# Side-chain changes in a minibinder against a pigeon pea retropepsin domain

The target was a retropepsin domain-containing protein from pigeon pea (Cajanus cajan), possibly represented by just one of its domains. Its site comprised a helical stretch, neighbouring strands and connecting loops, approached by two helices of a 66-residue minibinder.

Target sequence: MVISVEIHNCIVRKTLVDQGSSADILYWNTFKQLGIPEAELIPYNEPLVGFSGERVQTKGYIKLSTRFCFDGTEARDIPVKYVVVHANTSYNILLGRPSLNRLGAIVSTSHLAMKFPSESGRIITVHADQKAARECYFASLRLPRLDT

Starting binder: NPLSKEDLEWLKEFIITVTRNFYENVAKLIAKGSPDSIELIKEQRSIYRDNMRLSFKLLRNAAAAQ

Computed backbone of the complex, before any changes:
Amino acid sequence: MVISVEIHNCIVRKTLVDQGSSADILYWNTFKQLGIPEAELIPYNEPLVGFSGERVQTKGYIKLSTRFCFDGTEARDIPVKYVVVHANTSYNILLGRPSLNRLGAIVSTSHLAMKFPSESGRIITVHADQKAARECYFASLRLPRLDT
Amino acid sequence: NPLSKEDLEWLKEFIITVTRNFYENVAKLIAKGSPDSIELIKEQRSIYRDNMRLSFKLLRNAAAAQ
């Protein structure tokens, strides 16, 4: 399931929701595009587990406020501790269990949506971005540096 | 707006899920016993409290709509 989130008033597409991950990941190219100084990264010394097939080089971690919007009418902001990594991936962010637990999100893969409470006491539904999901899948099938 | 049958089922699942996550995460932190476990447990309590507060807001809004 792929969604969009907002960080520092920037819409970040290609955000993978992965309940199997024990960490929230911000990929290095996306970190640089956000314009955050590298000096704000804090050293991260724990191994990352739960990634399928990726080689992981950690750059550090950072806590960033992340906004989950519904049609621009209501949003929910949570603090997320991102491990910043350099890896070959089509995703910008991987949201794992820590952020999903803080949000209180219930994810439905059959309905391609996730639901969580708003600050005003309503149920927010965020639908999957199926176009972005297809783009990430096709990008993962292409290995431009590999001689095939 | 009043809670539909679907919304009530979602709220039950939400409460069960956030409660389970809290107890599982706290148990894991206790078993780990690292120097920062107390601060991490405090964070887990804050997450649980916030989510339960939001569940009460949902119930209050539903009660007011009746």
């Amino acid at each position: 399931m792929v969604i969009s989130v907002e960080i520092h008033n920037c819409i970040v597409r290609k955000t993978l929701v992965d309940q199997g991950s024990s960490a929230d990941i911000l990929y290095w190219n996306t970190f640089k595009q956000l314009g955050i100084p590298e000096a704000e990264l804090i050293p991260y010394n724990e191994p990352l587990v739960g990634f399928s097939g990726e080689r992981v080089q950690t750059k550090g971690y950072i806590k960033l406020s992340t906004r989950f919007c519904f049609d621009g009418t209501e949003a929910r902001d949570i603090p997320v501790k991102y491990v910043v990594v350099h890896a070959n991936t089509s995703y910008n962010i991987l949201l794992g269990r820590p952020s999903l637990n803080r949000l209180g999100a219930i994810v439905s893969t059959s309905h391609l949506a996730m639901k969580f409470p708003s600050e005003s006491g309503r149920i927010i539904t965020v639908h999957a971005d199926q176009k972005a999901a297809r783009e990430c899948y096709f990008a993962s099938l292409r290995l431009p540096r590999l001689d095939t | 707006n009043p809670l539909s049958k679907e919304d009530l089922e979602w709220l039950k699942e939400f409460i069960i899920t956030v409660t389970r996550n809290f107890y599982e995460n706290v148990a894991k932190l206790i078993a780990k016993g690292s120097p920062d476990s107390i601060e991490l447990i405090k964070e887990q309590r804050s997450i649980y409290r916030d989510n339960m507060r939001l569940s009460f807001k949902l119930l209050r809004n539903a009660a007011a709509a009746q």

All structures and outcomes here were model predictions, and none was tested experimentally. Each candidate was made from the best design so far and compared with it. Mutations always refer to the binder, and residue numbers above 66 to the target.

## The nonpolar surface around target Pro117

Mutated by Phe14Asp + Arg53Phe, the binder was predicted to bind far less strongly. Phe14 had rested against target Gly104 and Pro117, and Arg53 had formed a salt bridge with Glu119. The candidate could not be placed reliably, perhaps because it both charged a nonpolar contact and removed an ion pair.

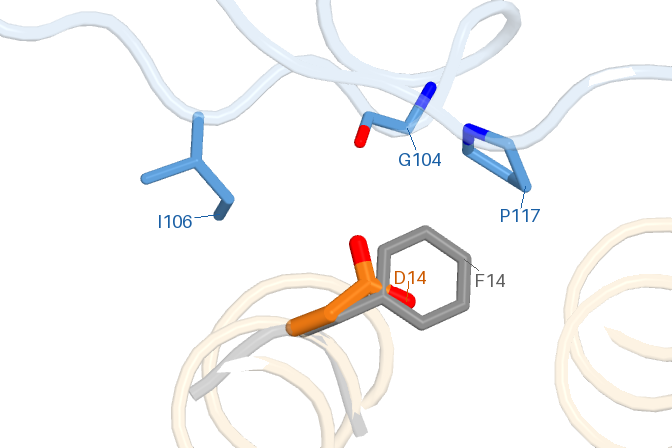
Phe14Asp, overlaid on the earlier pose, near target Gly104, Ile106 and Pro117, with the old side chain gray, the new one orange and target residues blue. In every panel, a dashed line is a polar contact in that particular model; some don't hold up in repeat predictions, and the text doesn't count them.

With Glu6Asn + Leu58Arg introduced, predicted affinity fell sharply. Glu6 had paired with target Lys115, and Leu58 had lain along Gly121, Arg122 and Ile123. No dependable binding mode emerged. Asparagine cannot form a salt bridge, and arginine may be unwelcome beside Arg122, but the two effects were not separated.

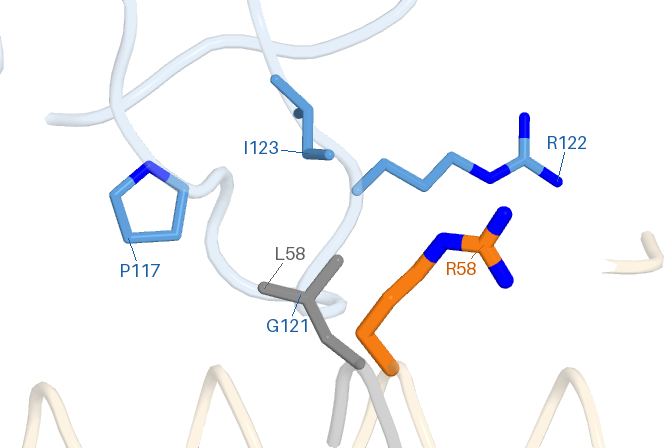
Leu58Arg beside target Pro117, Gly121, Arg122 and Ile123.

Val18Leu + Asn51Trp gave a much worse predicted binder. Val18 had only grazed target Gly104, whereas Asn51 had hydrogen-bonded to the Asn101 backbone. The docking became uncertain, plausibly because both replacements added bulk and tryptophan could not reproduce that bond.

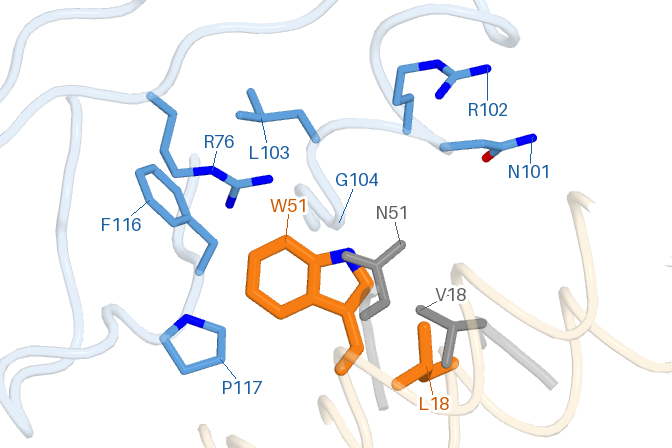
Asn51Trp and Val18Leu near target Asn101, Arg102 and Gly104.

With Phe14Lys + Leu54Ile, the candidate was expected to rank far below the best design so far. Both original side chains had touched target Pro117, with Leu54 also reaching Glu119. A charged lysine and a differently branched isoleucine may have disrupted this shared packing, although the modelled complex was too uncertain to show how.

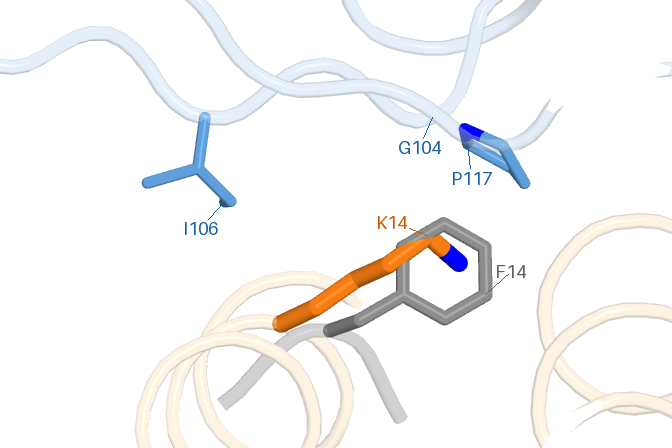
Phe14Lys near target Gly104, Ile106 and Pro117.

Trp10Ile + Asn51Phe was predicted to be highly detrimental to binding. Trp10 had spanned target Ile106, Lys115, Phe116, Pro117 and Ile123, an area isoleucine is probably too small to cover. Phenylalanine also removed the hydrogen-bonding amide of Asn51. Either change might explain why no convincing arrangement was found.

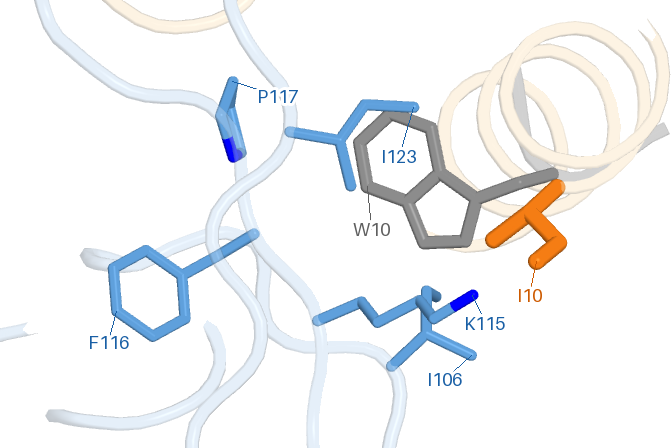
Trp10Ile, overlaid on the earlier pose, near target Ile106, Lys115, Phe116, Pro117 and Ile123.

## Target Arg102 and the binder's outer positions

The computed verdict on Glu43Asp was inconsequential. The shorter acid kept the salt bridge to target Arg102, suggesting that charge mattered more than reach here. Binder Asn51 gained a hydrogen bond to Arg76, but the candidate was not retained.

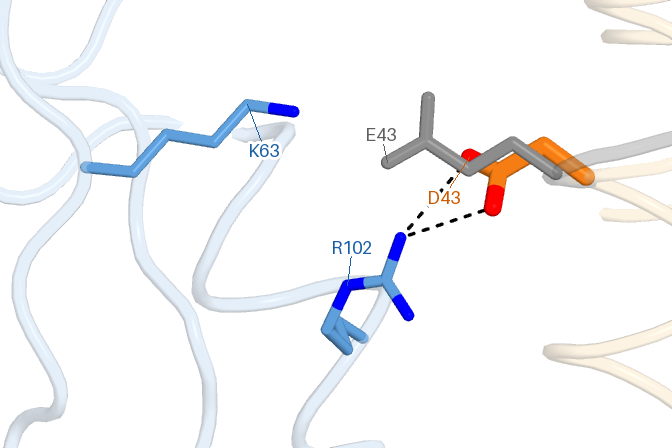
Glu43Asp with target Lys63 and Arg102.

Once mutated by Asn1Ser + Ile16Arg, the binder was predicted to bind more strongly. Neither position, one at the N-terminus and the other in the first helix, touched the target consistently before or after. Elsewhere, binder Asn51 gained a hydrogen bond to Arg76 and binder Arg53 lost its salt bridge to Glu119. These contacts did not explain the gain. Both mutations were carried forward.

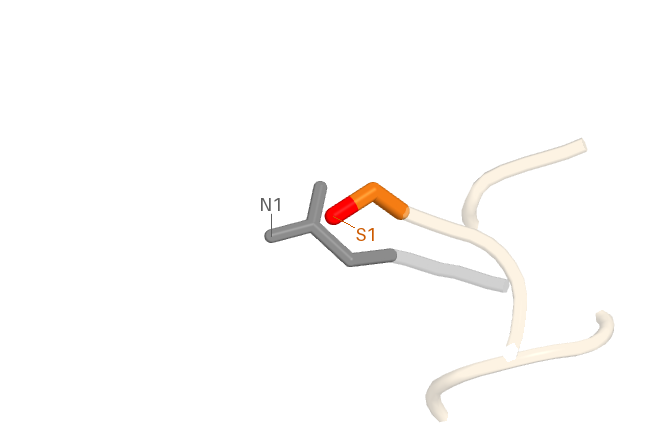
Asn1Ser, with no target residue close enough to be drawn.

With Ile47Asn introduced, modelled affinity fell. Asparagine still lay against target Arg102 and added a hydrogen bond to it. However, Arg102 exchanged its salt-bridge partner from binder Glu43 to Asp50, and binder Asn51 shifted its backbone bond from Arg102 to Asn101. Binder Arg53 regained Glu119. The new polar contacts apparently did not compensate for losing isoleucine's nonpolar surface.

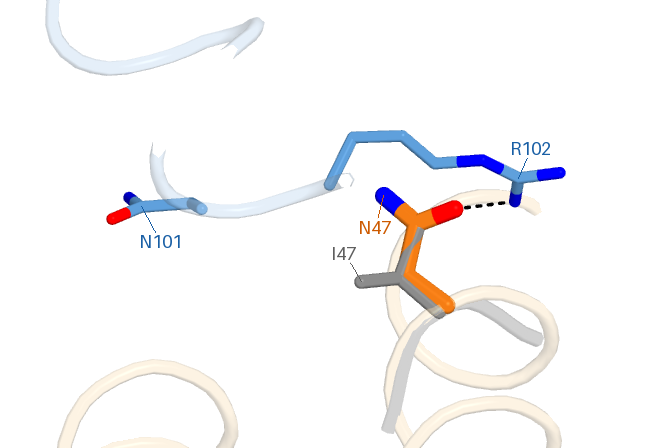
Ile47Asn beside target Asn101 and Arg102.

## The target's Gly121–Ile123 strand and Gly104 loop

Leu58Ile produced a better predicted binder. Leucine had contacted target Gly121, Arg122 and Ile123, while isoleucine retained only Gly121. Its shape may have suited the site better, but the reduced contact offered no clear explanation. This candidate became the best design so far.

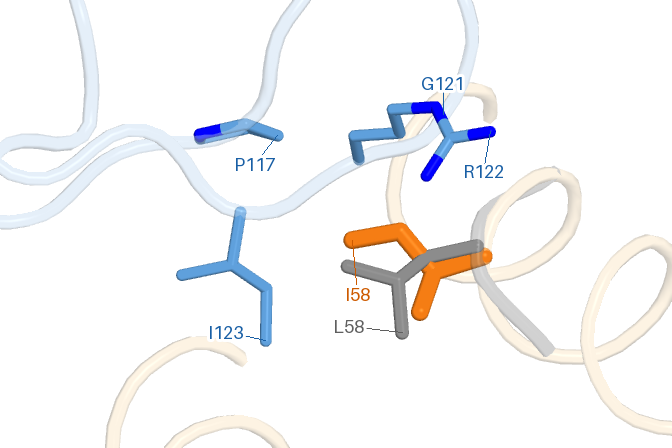
Leu58Ile near target Pro117, Gly121, Arg122 and Ile123.

With Phe14Ile + Ile47Gln, the candidate's predicted rank was far below the best design so far. Ile14 touched target Ile106 instead of Gly104 and Pro117, while Gln47 stayed against Arg102. Binder Trp10 lost Pro117 and Glu43 lost its salt bridge. New contacts, including binder Asp7 with Lys115 and Ile58 with Pro117, did not compensate. Losing the ring at 14, making 47 polar, or both could have been responsible.

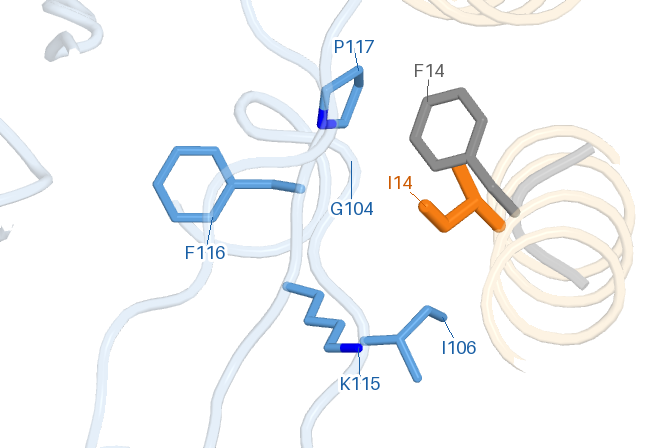
Phe14Ile near target Gly104, Ile106 and Pro117.

Applied to this binder, Asp7Glu was predicted to be neutral. Both acids leaned on target Ile123, so the extra methylene seemed to add little. The mutation was set aside.

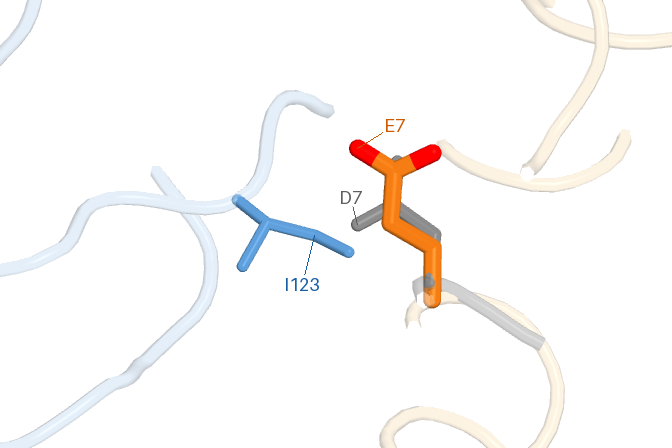
Asp7Glu beside target Ile123.

For Asp7Glu + Phe14His, the computed verdict was beneficial. Glu7 again touched target Ile123. His14 preserved phenylalanine's packing on Gly104 and Pro117 and added a hydrogen bond to the Gly104 backbone. Binder Ile58 now reached Pro117 and Arg122, and Asn51 traded Arg76 for the Asn101 backbone, while Trp10 left Pro117.

Because Asp7Glu alone had been neutral, histidine probably supplied the gain. Unlike the aspartate, lysine and isoleucine tried there, it offered a flat ring that could also hydrogen-bond. Both mutations were kept.

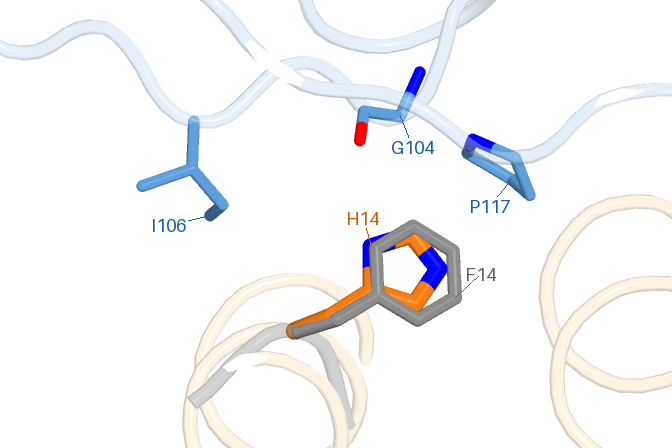
Phe14His with target Gly104, Ile106 and Pro117.

## The second helix along target Arg76 and the Glu119–Ser120 turn

Mutated by Lys42Ala + Asp50Thr, the binder was expected to bind about as strongly. Position 42 made no lasting target contact in either form, and Thr50 merely brushed Arg76, where aspartate had had no regular partner. Binder Glu6 gained a salt bridge to Lys115 and Leu54 reached Ser118, without evident benefit. Neither mutation was adopted.

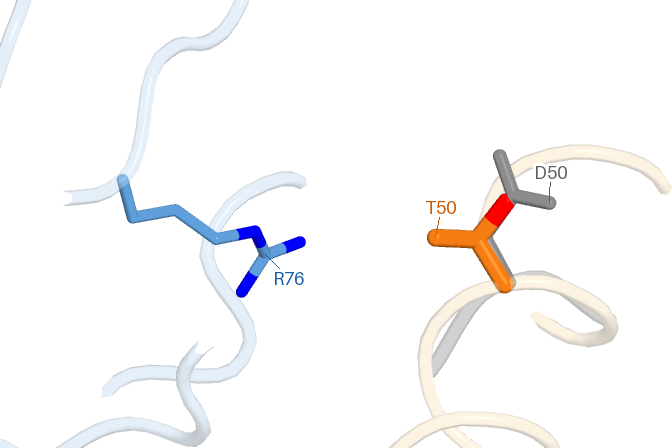
Asp50Thr near target Arg76.

With Leu54Phe + Lys57Met introduced, predicted affinity declined. Phe54 kept target Pro117 and Glu119 and extended to Arg76. Met57 lay against Glu119 and Ser120 but lacked lysine's hydrogen bond to the Glu119 backbone and its contact with Gly121. Binder Asn51 also lost its bond to Asn101, and Arg53 its intermittent salt bridge to Glu119. Those polar losses may have outweighed the broader packing, and the candidate was dropped.

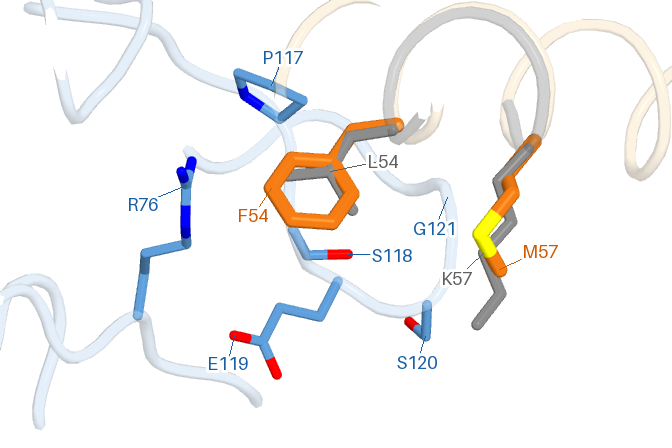
Leu54Phe and Lys57Met near target Arg76, Pro117, Glu119, Ser120 and Gly121.

Asn61Thr made no appreciable change to predicted binding. Asparagine had hydrogen-bonded to the backbone of target Ser120 and Gly121, whereas threonine simply sat against Gly121. These bonds near the helix end therefore appeared dispensable, though Asn61 stayed.

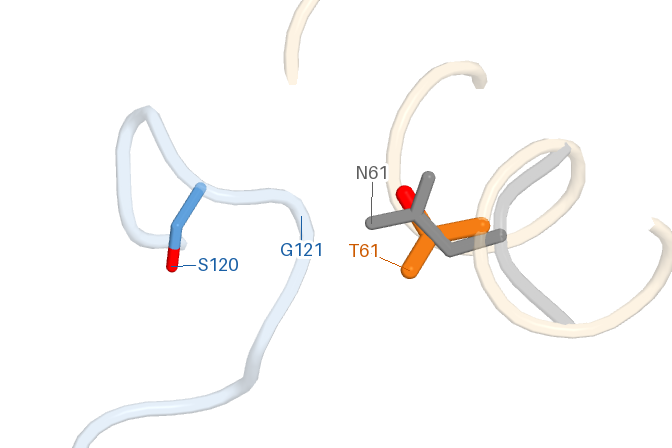
Asn61Thr beside target Ser120 and Gly121.

With Lys57Arg + Ile58Ala, the candidate was modelled to rank far below the best design so far. Arg57 reproduced lysine's contacts, including the bond to the target Glu119 backbone. Ala58 kept Gly121 but no longer reached Pro117 or Arg122. Binder Thr17 lost Ile106 and Asn61 lost its bond to Gly121, although Leu11 gained Ile123. The smaller side chain at 58 was the likelier cause, but it was not tested alone.

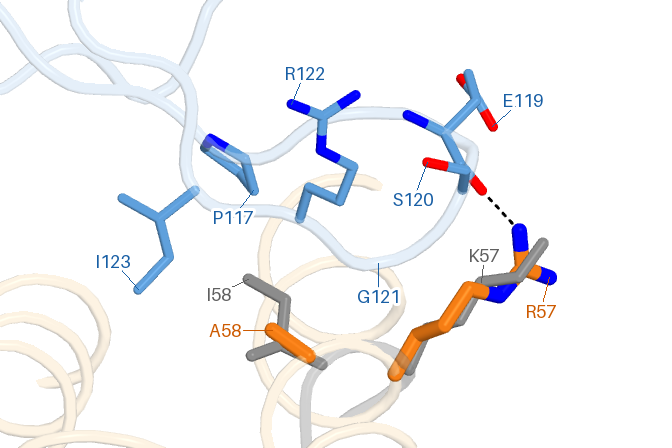
Lys57Arg and Ile58Ala near target Pro117, Glu119, Ser120, Gly121 and Arg122.

Applied alone, Asp50Thr was predicted to be neutral for binding. Threonine again made only glancing contact with target Arg76, and binder Leu54 again reached Ser118. The match with the earlier pair suggested that Lys42Ala had contributed little as well. Asp50 was retained.

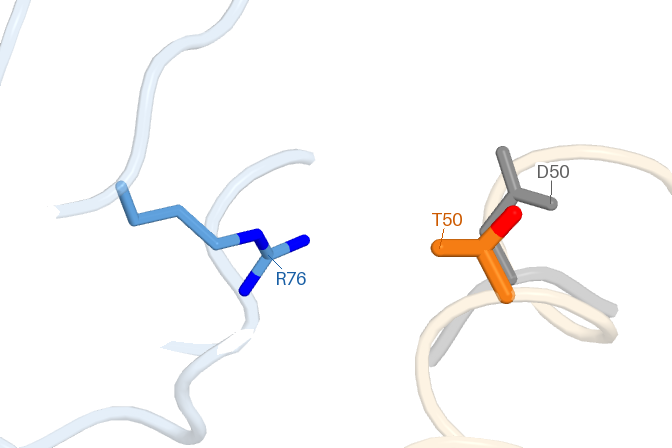
Asp50Thr beside target Arg76.

## The complete interface

The best design overall carried Asn1Ser + Asp7Glu + Phe14His + Ile16Arg + Leu58Ile. It was predicted to bind far better than the starting binder, with a confidently modelled interface.

Final binder: SPLSKEELEWLKEHIRTVTRNFYENVAKLIAKGSPDSIELIKEQRSIYRDNMRLSFKILRNAAAAQ

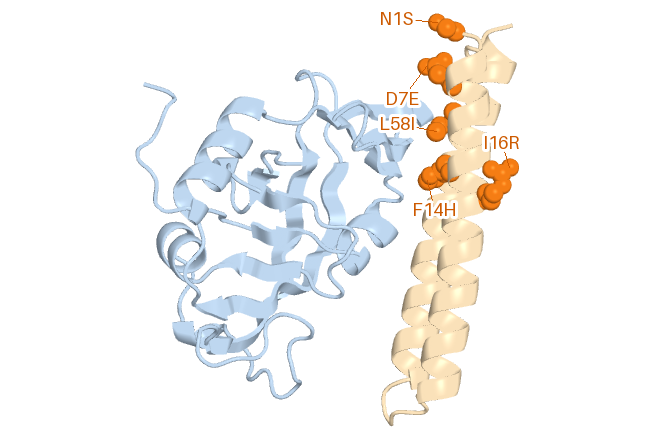
The final complex, with the target pale blue, the binder pale orange and side chains that differ from the start shown as orange spheres.

The predictions favored a binder that covered the target's nonpolar surface and hydrogen-bonded to the backbone around it. On the first helix, this meant a broad aromatic at 10 over target Ile106, Phe116 and Ile123, and a ring at 14, preferably histidine, against Gly104 and Pro117. On the second, it meant isoleucine at 47 against Arg102, leucine at 54 over Pro117, and isoleucine at 58 against Gly121.

The favored polar contacts came from an acid at 43 for target Arg102, asparagine at 51 for the Asn101–Arg102 backbone, and lysine at 57 for the Glu119 backbone. Binder positions 7, 42, 50 and 61 tolerated the substitutions tried. Binder Asp36 remained near the like-charged target Glu46, a possible liability that went untested.

The predictions argued against a polar amide at 47 and, less certainly because those mutations came in pairs, against non-ring residues at 14, a smaller residue at 10, aromatics at 51, and arginine or alanine at 58. Additional contacts alone were an unreliable guide to better predicted binding.